Substitutions in a nanobody designed against an N-acetyltransferase

The target is an N-acetyltransferase from Phenylobacterium sp.: MVAPEPAAGQTVNAARVISANFTLTPLCLPDRQDLFDHLSDPETVAFMDIEPMADLAAADAMIGWANKLLASGGGLWWAIRDQDAAFVGTAGFAGLVRERGSRGEVSYNVVRSRWRRGVMAEVLPALLDYGFGMLGLRRIEATVTPGNLASAALLERFGFQREATLRDHAFWKGRYWDQWLYARLAP

The starting nanobody, numbered sequentially rather than by an antibody scheme, is: QVQLQESGGGLVQAGGSLRLSCAASGHTLSKYIMGWFRQAPGKEREFVGAIGRKGSVTSYADSVKDRFTISRDNAKNTVYLEMNNLKPEDTAVYYCAARGRRRGPVYNPESMEYWGQGTQVTVSS

Backbone model:
Amino acid sequence: MVAPEPAAGQTVNAARVISANFTLTPLCLPDRQDLFDHLSDPETVAFMDIEPMADLAAADAMIGWANKLLASGGGLWWAIRDQDAAFVGTAGFAGLVRERGSRGEVSYNVVRSRWRRGVMAEVLPALLDYGFGMLGLRRIEATVTPGNLASAALLERFGFQREATLRDHAFWKGRYWDQWLYARLAP
Amino acid sequence: QVQLQESGGGLVQAGGSLRLSCAASGHTLSKYIMGWFRQAPGKEREFVGAIGRKGSVTSYADSVKDRFTISRDNAKNTVYLEMNNLKPEDTAVYYCAARGRRRGPVYNPESMEYWGQGTQVTVSS
């Protein structure tokens, strides 16, 4: 027998995350053009579980998904902007578990023009501070498609450990993909 | 033991601004995630916002985002709540709180170990 479902009303609140050079604000409709420009680039999505966006309707669908994620308490998804309000990517938590566990999965992506510029080296610690501190998570996970060595190195730099290779874990772009499972426990 | 004291409350007209302060005397706030909550008469205490130990991470309730800003000055052992564009529905007693050991999300009052006495904010129309 499973425990009774918790009472509604303890949703994850919308949150702003601020680091020295970046502000993370919940993904919203005004982000649609920047989101499309970002995720329509095949190089940008090469290791992601999506096809390049074909049109603005795909960006609207992702924003709708982010709104539902927030409303359900299952996670939060942010647009990342620099000090000049220029769009630099997205990041978020999904798959939040609060019953019989305390964990979530972090994901992020950066516009190609900003790769290797230290964006995630600054943003990831702030996300971890949010997840462990504000959300009270015990465990944060990340999945990395093998071959995405930059993401693997970043996660390892910030204290994640590779716990497994999940064989044929996901299907996209016409084939099954292994996933490296990384996790970090709360300090 | 941390003892928290809010100040800066008062009467303000709708559209106006107030800045609340939360000072500690039991000791170092830099060790704590700090939150602001509020309670209107006859209602449950509700989350307003929170700020991480270093001040780099903040979280706000939807009802106050873009109008309220939390900041901290760890050298002065003080946390602030800047409230702009105030509305009558912002009328409440405002409490600062320090999060204790990790016991769930910061917006849950039960995750807070130390509470201030509160300061009244009244927004007239």

All structures and binding outcomes here come from computation, not from experiment.

The first trial makes p.Ser59Tyr in the binder's CDR2, and predicted binding is reduced. A small hydroxyl side chain becomes a bulky aromatic one, but neither design docks reliably, so contacts cannot explain the difference. The starting design remains the running best.

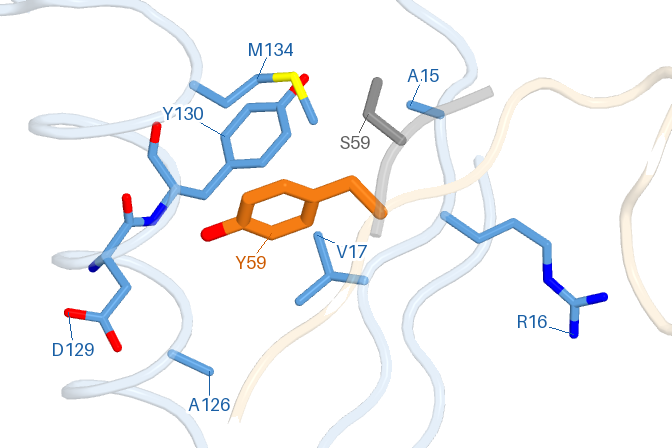
The p.Ser59Tyr site, with the old side chain gray, the new one orange, and target residues, including Ala15, Val17, Tyr130 and Met134, blue. These views use one predicted model apiece and draw its polar contacts as dashes; the description keeps to bonds found in a majority of the models.

Also in CDR2, p.Ile51Gly is predicted to be deleterious and is dropped. Again there is no dependable pose to interpret. Replacing a branched hydrophobic residue with glycine could loosen the base of the loop, though that is only an inference from general chemistry.

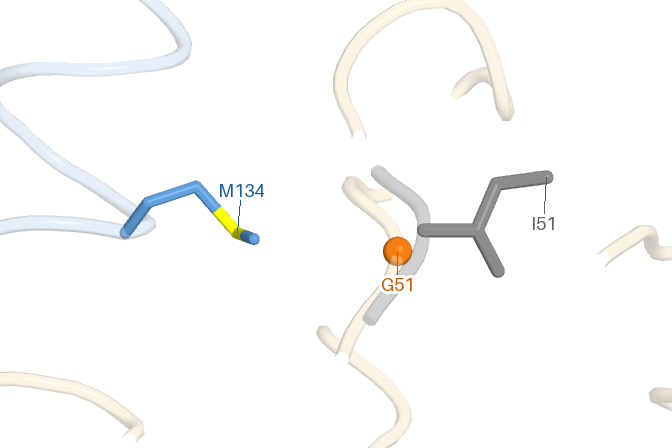
Binder substitution p.Ile51Gly, shown with target Met134.

The pair p.Ile33Tyr/p.Val106Ile is predicted to strengthen binding and becomes the running best. The nanobody now has a defined place on the target. In CDR1, Tyr33 hydrogen-bonds to both the side chain and backbone of target Asp129 and lies against that residue, Gly133 and Met134 along a helix. In CDR3, Ile106 rests on target Met134 and shares a main-chain hydrogen bond with it. Both look useful, but their contributions cannot be separated.

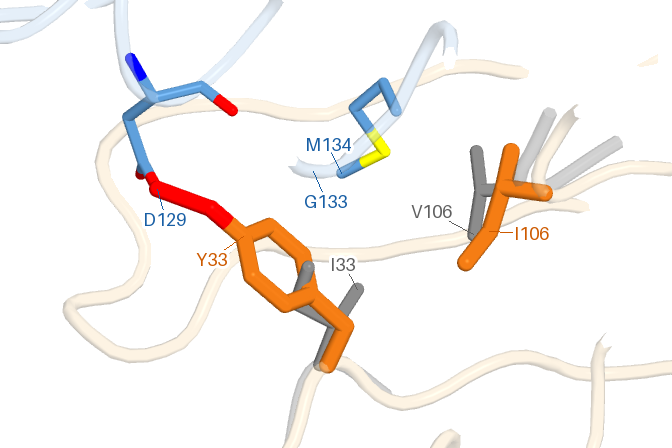
The p.Ile33Tyr/p.Val106Ile pair with target Asp129, Gly133 and Met134.

With p.Val57Ile in CDR2, predicted binding is greatly improved, and the substitution is carried forward. Isoleucine touches the same target residues as valine did: Val17, Asp129, Tyr130 and Met134. Its extra carbon probably fills this largely hydrophobic space between strand and helix more completely. The pose also shifts. Binder Ser59 gains a hydrogen bond to the backbone of target Ala14, framework Phe47 moves from target Val12 to Asn13, and binder Tyr33 stops packing against Asp129 while staying hydrogen-bonded to it.

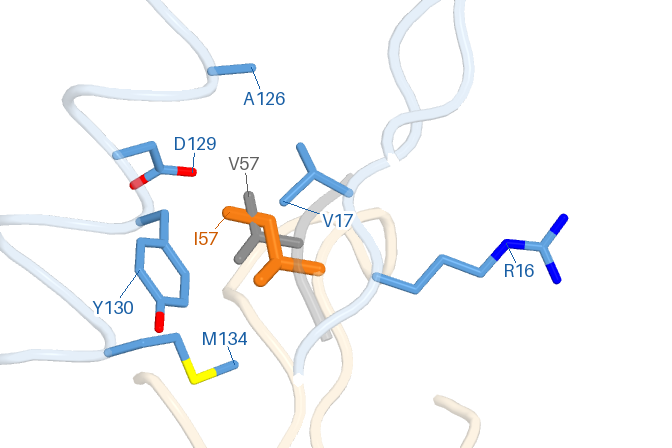
A view of p.Val57Ile with target Arg16, Val17, Ala126, Asp129, Tyr130 and Met134.

In CDR3, p.Arg99Asn is predicted to diminish binding sharply, so the arginine stays. Arg99 hydrogen-bonds to the backbone of target Gly133, near the end of the helix, where exposed carbonyls generally suit a positively charged donor. Asparagine makes no lasting target contact, presumably because it is too short. Binder Tyr33 also trades its packing against Met134 for packing against Asp129.

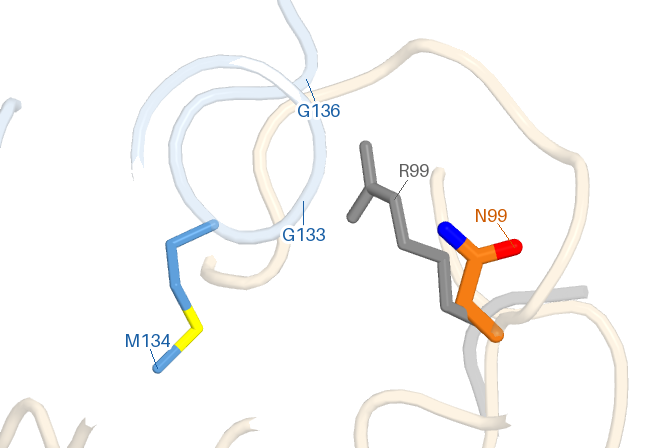
The site of p.Arg99Asn, with target Gly133, Met134 and Gly136.

The variant carrying p.Tyr33Pro is far inferior by the score and is set aside. Proline still touches target Gly133, but the hydrogen bonds to Asp129 and the contact with Met134 are gone. New interactions elsewhere, including a salt bridge from binder Lys54 to target Asp129, do not compensate. This suggests that the reach and hydroxyl of tyrosine matter, although proline may also strain the binder's backbone.

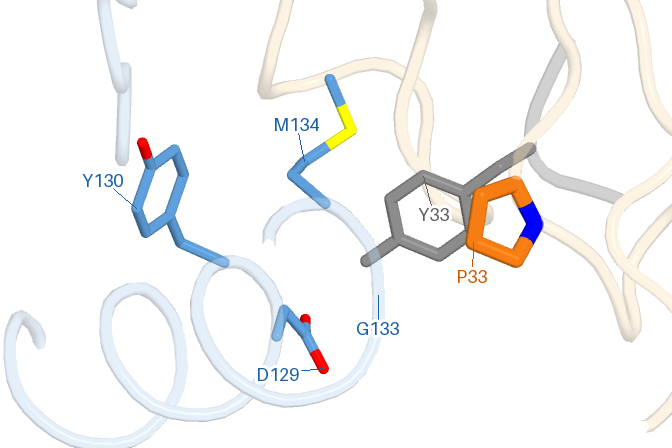
Binder substitution p.Tyr33Pro with target Asp129, Tyr130, Gly133 and Met134.

Combining p.Ser59Asn/p.Gly104Ala is predicted to be strongly deleterious, and neither is kept. Asn59 stays against target Ala15 but lacks the serine's hydrogen bond to the Ala14 backbone, and binder Phe47 loses target Asn13. In CDR3, Gly104 only grazes target Met134, Leu135 and Gly136, and alanine grazes just the latter two. The cost could come from the lost bond, from restricting a flexible glycine, or from both.

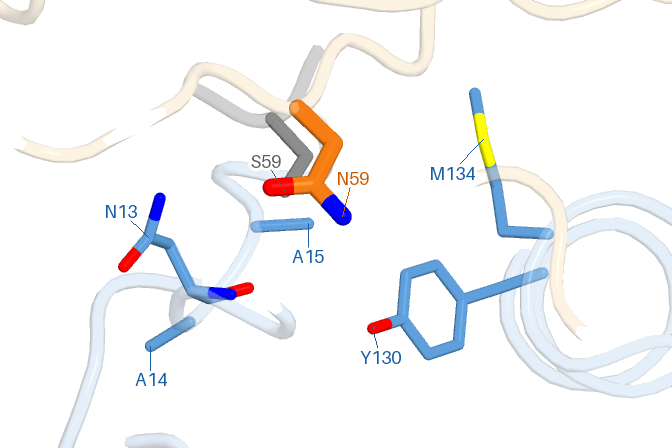
The p.Ser59Asn site with target Asn13, Ala14, Ala15, Tyr130 and Met134.

After p.Ser56Ala in CDR2, predicted binding is essentially unchanged, and the running best keeps its serine. This position pairs with target Ile18 through a main-chain hydrogen bond, which alanine preserves while adding some packing against the same residue. The serine hydroxyl therefore seems dispensable.

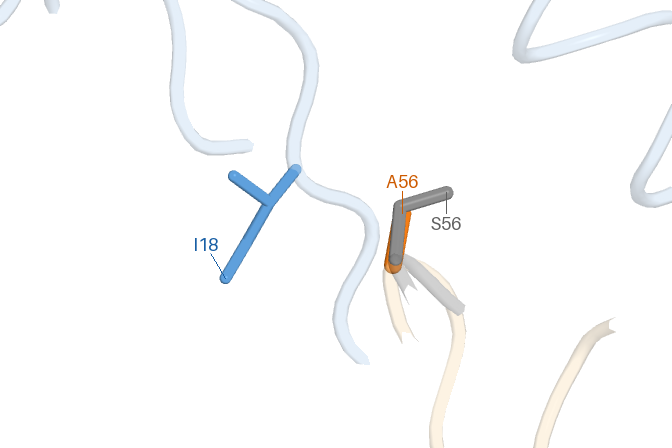
A view of p.Ser56Ala beside target Ile18.

The trial of p.Thr58Ala/p.Tyr107Asp gives a design that is inferior by the score and is not retained. In CDR2, Ala58 keeps the main-chain hydrogen bond to target Arg16. In CDR3, Tyr107 lies along target Thr11, Val12 and Asn13, whereas aspartate contacts only Val12, hydrogen-bonding to its backbone. Binder Lys65 gains a contact with target Ala14, but Ser59 loses its hold on Ala14 and Ala15, and Phe47 leaves Asn13. Either substitution could be behind this loosening.

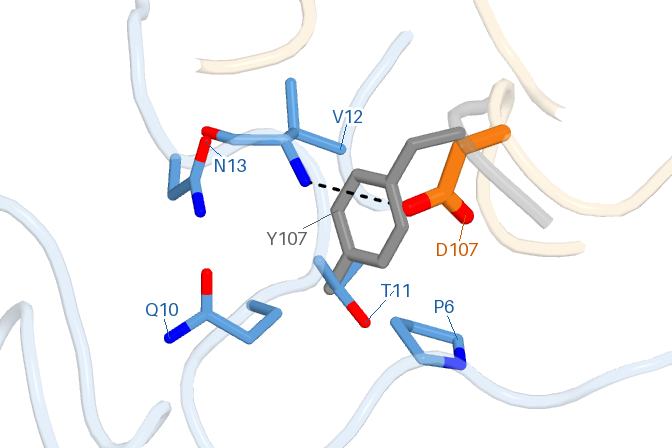
The p.Tyr107Asp site with target Pro6, Gln10, Thr11, Val12 and Asn13.

At the start of CDR2, p.Ala50Ile is predicted to weaken binding severely, leaving the running best as it is. The alanine methyl sits against target Met134, and with isoleucine the nanobody no longer docks convincingly. Binder Ile57 and Ile106 already lean on that methionine, so there is probably no room for a larger, branched side chain.

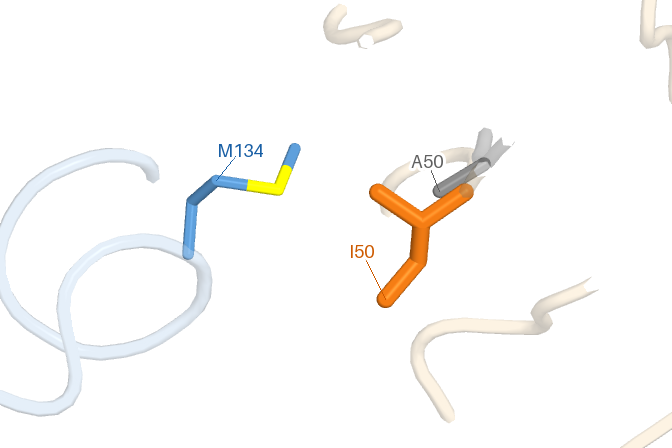
Binder substitution p.Ala50Ile, drawn with target Met134.

Nearby, p.Gly52Arg greatly reduces predicted binding and is discarded. Gly52 makes only glancing contact with target Met134, and the arginine variant cannot be placed with any certainty. Although target Asp129 might seem a partner for a positive charge, the likelier reading is that the absence of a side chain lets CDR2 approach the helix closely.

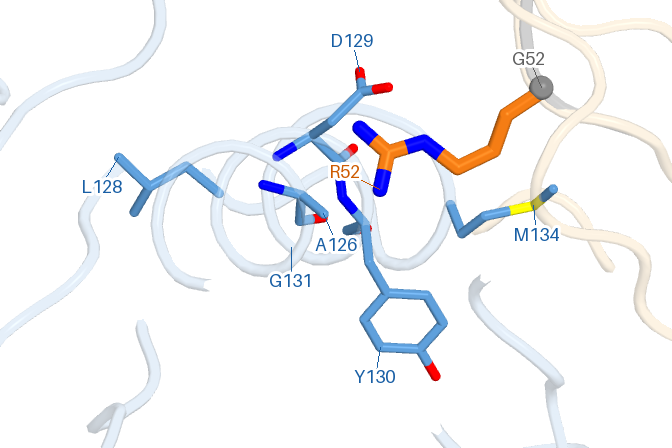
The p.Gly52Arg variant laid onto the earlier design's pose, with target residues including Ala126, Asp129, Tyr130 and Met134.

Together, p.Ser56Arg/p.Tyr107Gly are predicted to be beneficial, and both enter the running best. Arg56 keeps the main-chain bond to target Ile18 and adds packing against it. Gly107 gives up the tyrosine's contacts with target Thr11 and Val12 and merely brushes Asn13, while binder Arg99 gains a hydrogen bond to the Met134 backbone. The contacts do not fully explain the gain, since alanine at 56 also packed against Ile18 without benefit. Glycine may let CDR3 settle better, but neither substitution is tested alone.

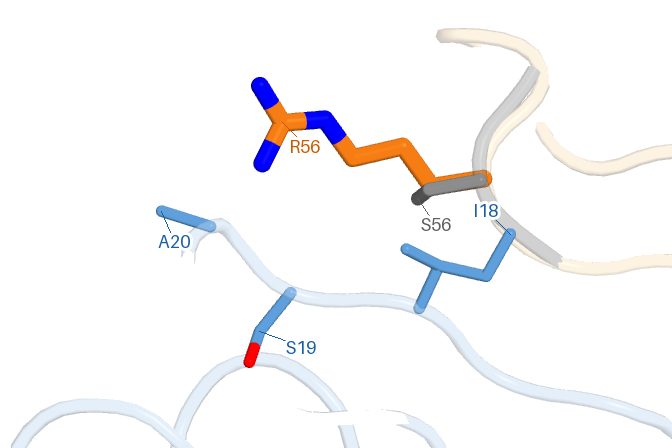
The p.Ser56Arg site with target Ile18, Ser19 and Ala20.

Made singly on this background, p.Thr58Ala is predicted to be highly deleterious, so threonine is retained. Thr58 forms a main-chain hydrogen bond with target Arg16, while the alanine variant has no reliable docking position. That contact does not explain the loss, because Ala58 preserved it when paired with Asp107. The β-branched threonine may help hold CDR2 in an extended conformation, to a degree that depends on the surrounding sequence.

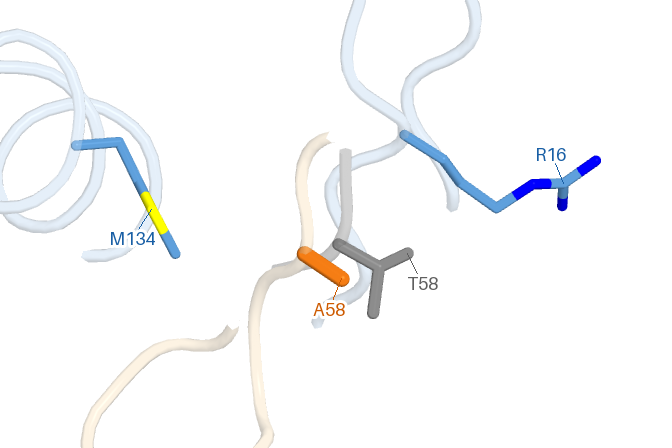
A view of p.Thr58Ala with target Arg16 and Met134.

With p.Tyr33Trp/p.Ser59Ile, predicted binding is much reduced, and the pair is dropped. Tryptophan still lies against target Asp129 and Gly133 but loses the tyrosine's hydrogen bonds and its Met134 contact. Ile59 abandons the serine's partners, target Ala14 and Ala15, for Val17, Tyr130 and Met134. The pose shifts, separating binder Ala50 from Met134 and breaking a salt bridge between binder Arg53 and target Asp129. New hydrophobic contacts apparently cannot replace the polar ones, though the blame cannot be assigned to either substitution alone.

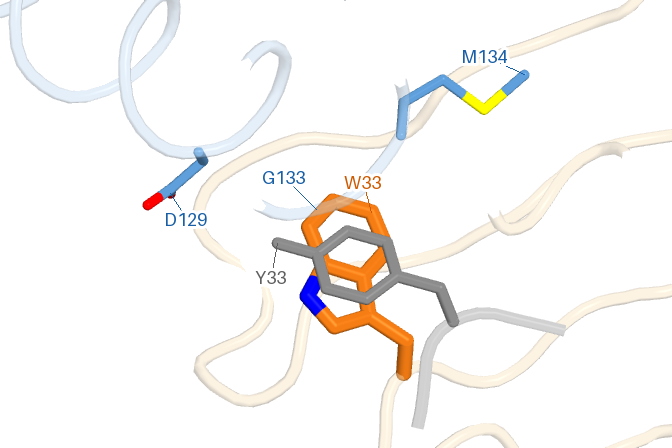
The p.Tyr33Trp site with target Asp129, Gly133 and Met134.

In CDR3, p.Pro105Tyr is predicted to boost binding and joins the running best. Proline touches the target's Arg98. Tyrosine instead lies against target Thr11, Val12 and Leu135, hydrogen-bonds to the side chain and backbone of Asn13, and makes a main-chain hydrogen bond with Leu135. It thus bridges the target's N-terminal loop and the end of the helix. The gain plausibly comes from the ring and its hydroxyl, along with a backbone freed from proline's constraint.

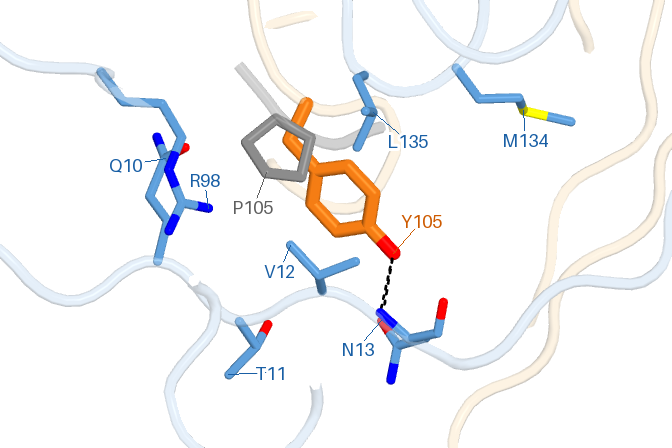
Binder substitution p.Pro105Tyr with target residues including Thr11, Val12, Asn13, Arg98 and Leu135.

The combination p.Tyr33Val/p.Arg103Gly is far inferior by the score and is not adopted. Valine keeps the contact with target Gly133, but its side chain cannot hydrogen-bond to Asp129. Gly103 removes a positive charge close to target Arg138 and only skims Gly136. That might be expected to help, yet the main-chain bonds from binder Gly104 to target Gly136 and from binder Tyr105 to target Leu135 disappear. Any relief of repulsion seems outweighed by the loss at position 33, a slacker CDR3, or both.

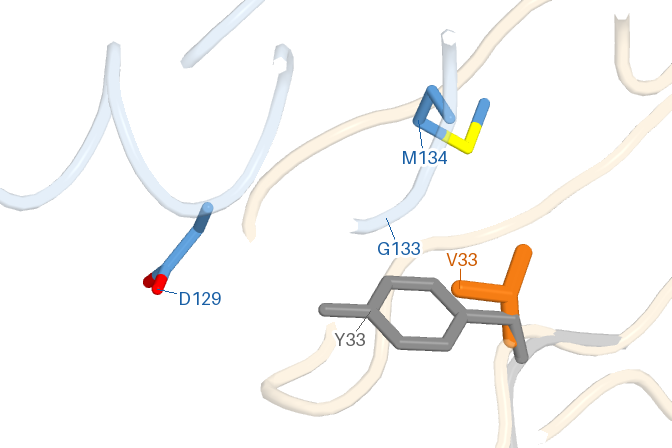
A view of p.Tyr33Val with target Asp129, Gly133 and Met134.

The substitution p.Tyr105Phe is predicted to weaken binding, so tyrosine stays. Phenylalanine keeps the main-chain bond to target Leu135 and nestles among Val12, Asn13, Met134 and Leu135. It loses the Thr11 contact and the hydrogen bonds to Asn13, and binder Arg99 loses its bond to the Met134 backbone. Since the two side chains differ only by a hydroxyl, that group appears to contribute beyond the packing of the ring.

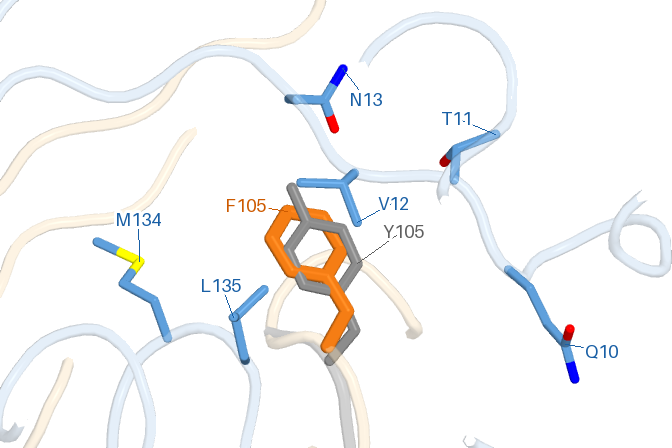
The p.Tyr105Phe site with target Gln10, Thr11, Val12, Asn13, Met134 and Leu135.

The best design overall carries p.Ile33Tyr/p.Ser56Arg/p.Val57Ile/p.Pro105Tyr/p.Val106Ile/p.Tyr107Gly. It is far superior to the start by the score, and its interface is predicted with confidence. Its sequence is: QVQLQESGGGLVQAGGSLRLSCAASGHTLSKYYMGWFRQAPGKEREFVGAIGRKGRITSYADSVKDRFTISRDNAKNTVYLEMNNLKPEDTAVYYCAARGRRRGYIGNPESMEYWGQGTQVTVSS

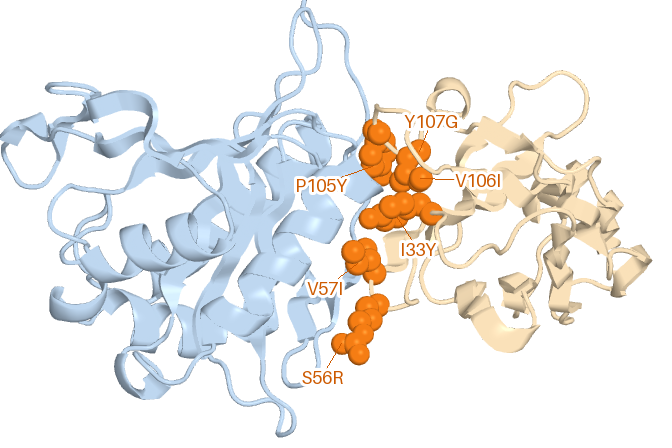
The whole final complex, with the target pale blue, the binder pale orange, and side chains that differ from the start as orange spheres.

The predictions favor a binder that pairs its backbone with the target's Ala14 to Ile18 segment while surrounding Met134 on the neighboring helix. Binder positions 56 to 59 carry the pairing. Position 56 accepts serine, alanine or arginine, consistent with a main-chain role. Position 57 does much better with isoleucine than valine, position 58 prefers threonine to alanine, and position 59 appears best as a small serine that can bond to the target's Ala14 backbone.

Along the helix and its end, the models favor a binder tyrosine at 33 to hydrogen-bond with target Asp129, and a long donor, Arg99, to reach the backbone of Gly133 and Met134. Binder residues 104 to 106 add main-chain bonds to target Met134 through Gly136, with hydrophobic Ile106 against the methionine and Tyr105 offering both a ring for packing and a hydroxyl for target Asn13. An aromatic residue at 107 is not required.

The predictions argue against bulk at binder positions 50 and 52, against stripping Ile51 to glycine or shortening Arg99, and against exchanging the hydroxyl-bearing residues at 33, 59 and 105 for side chains that offer packing alone.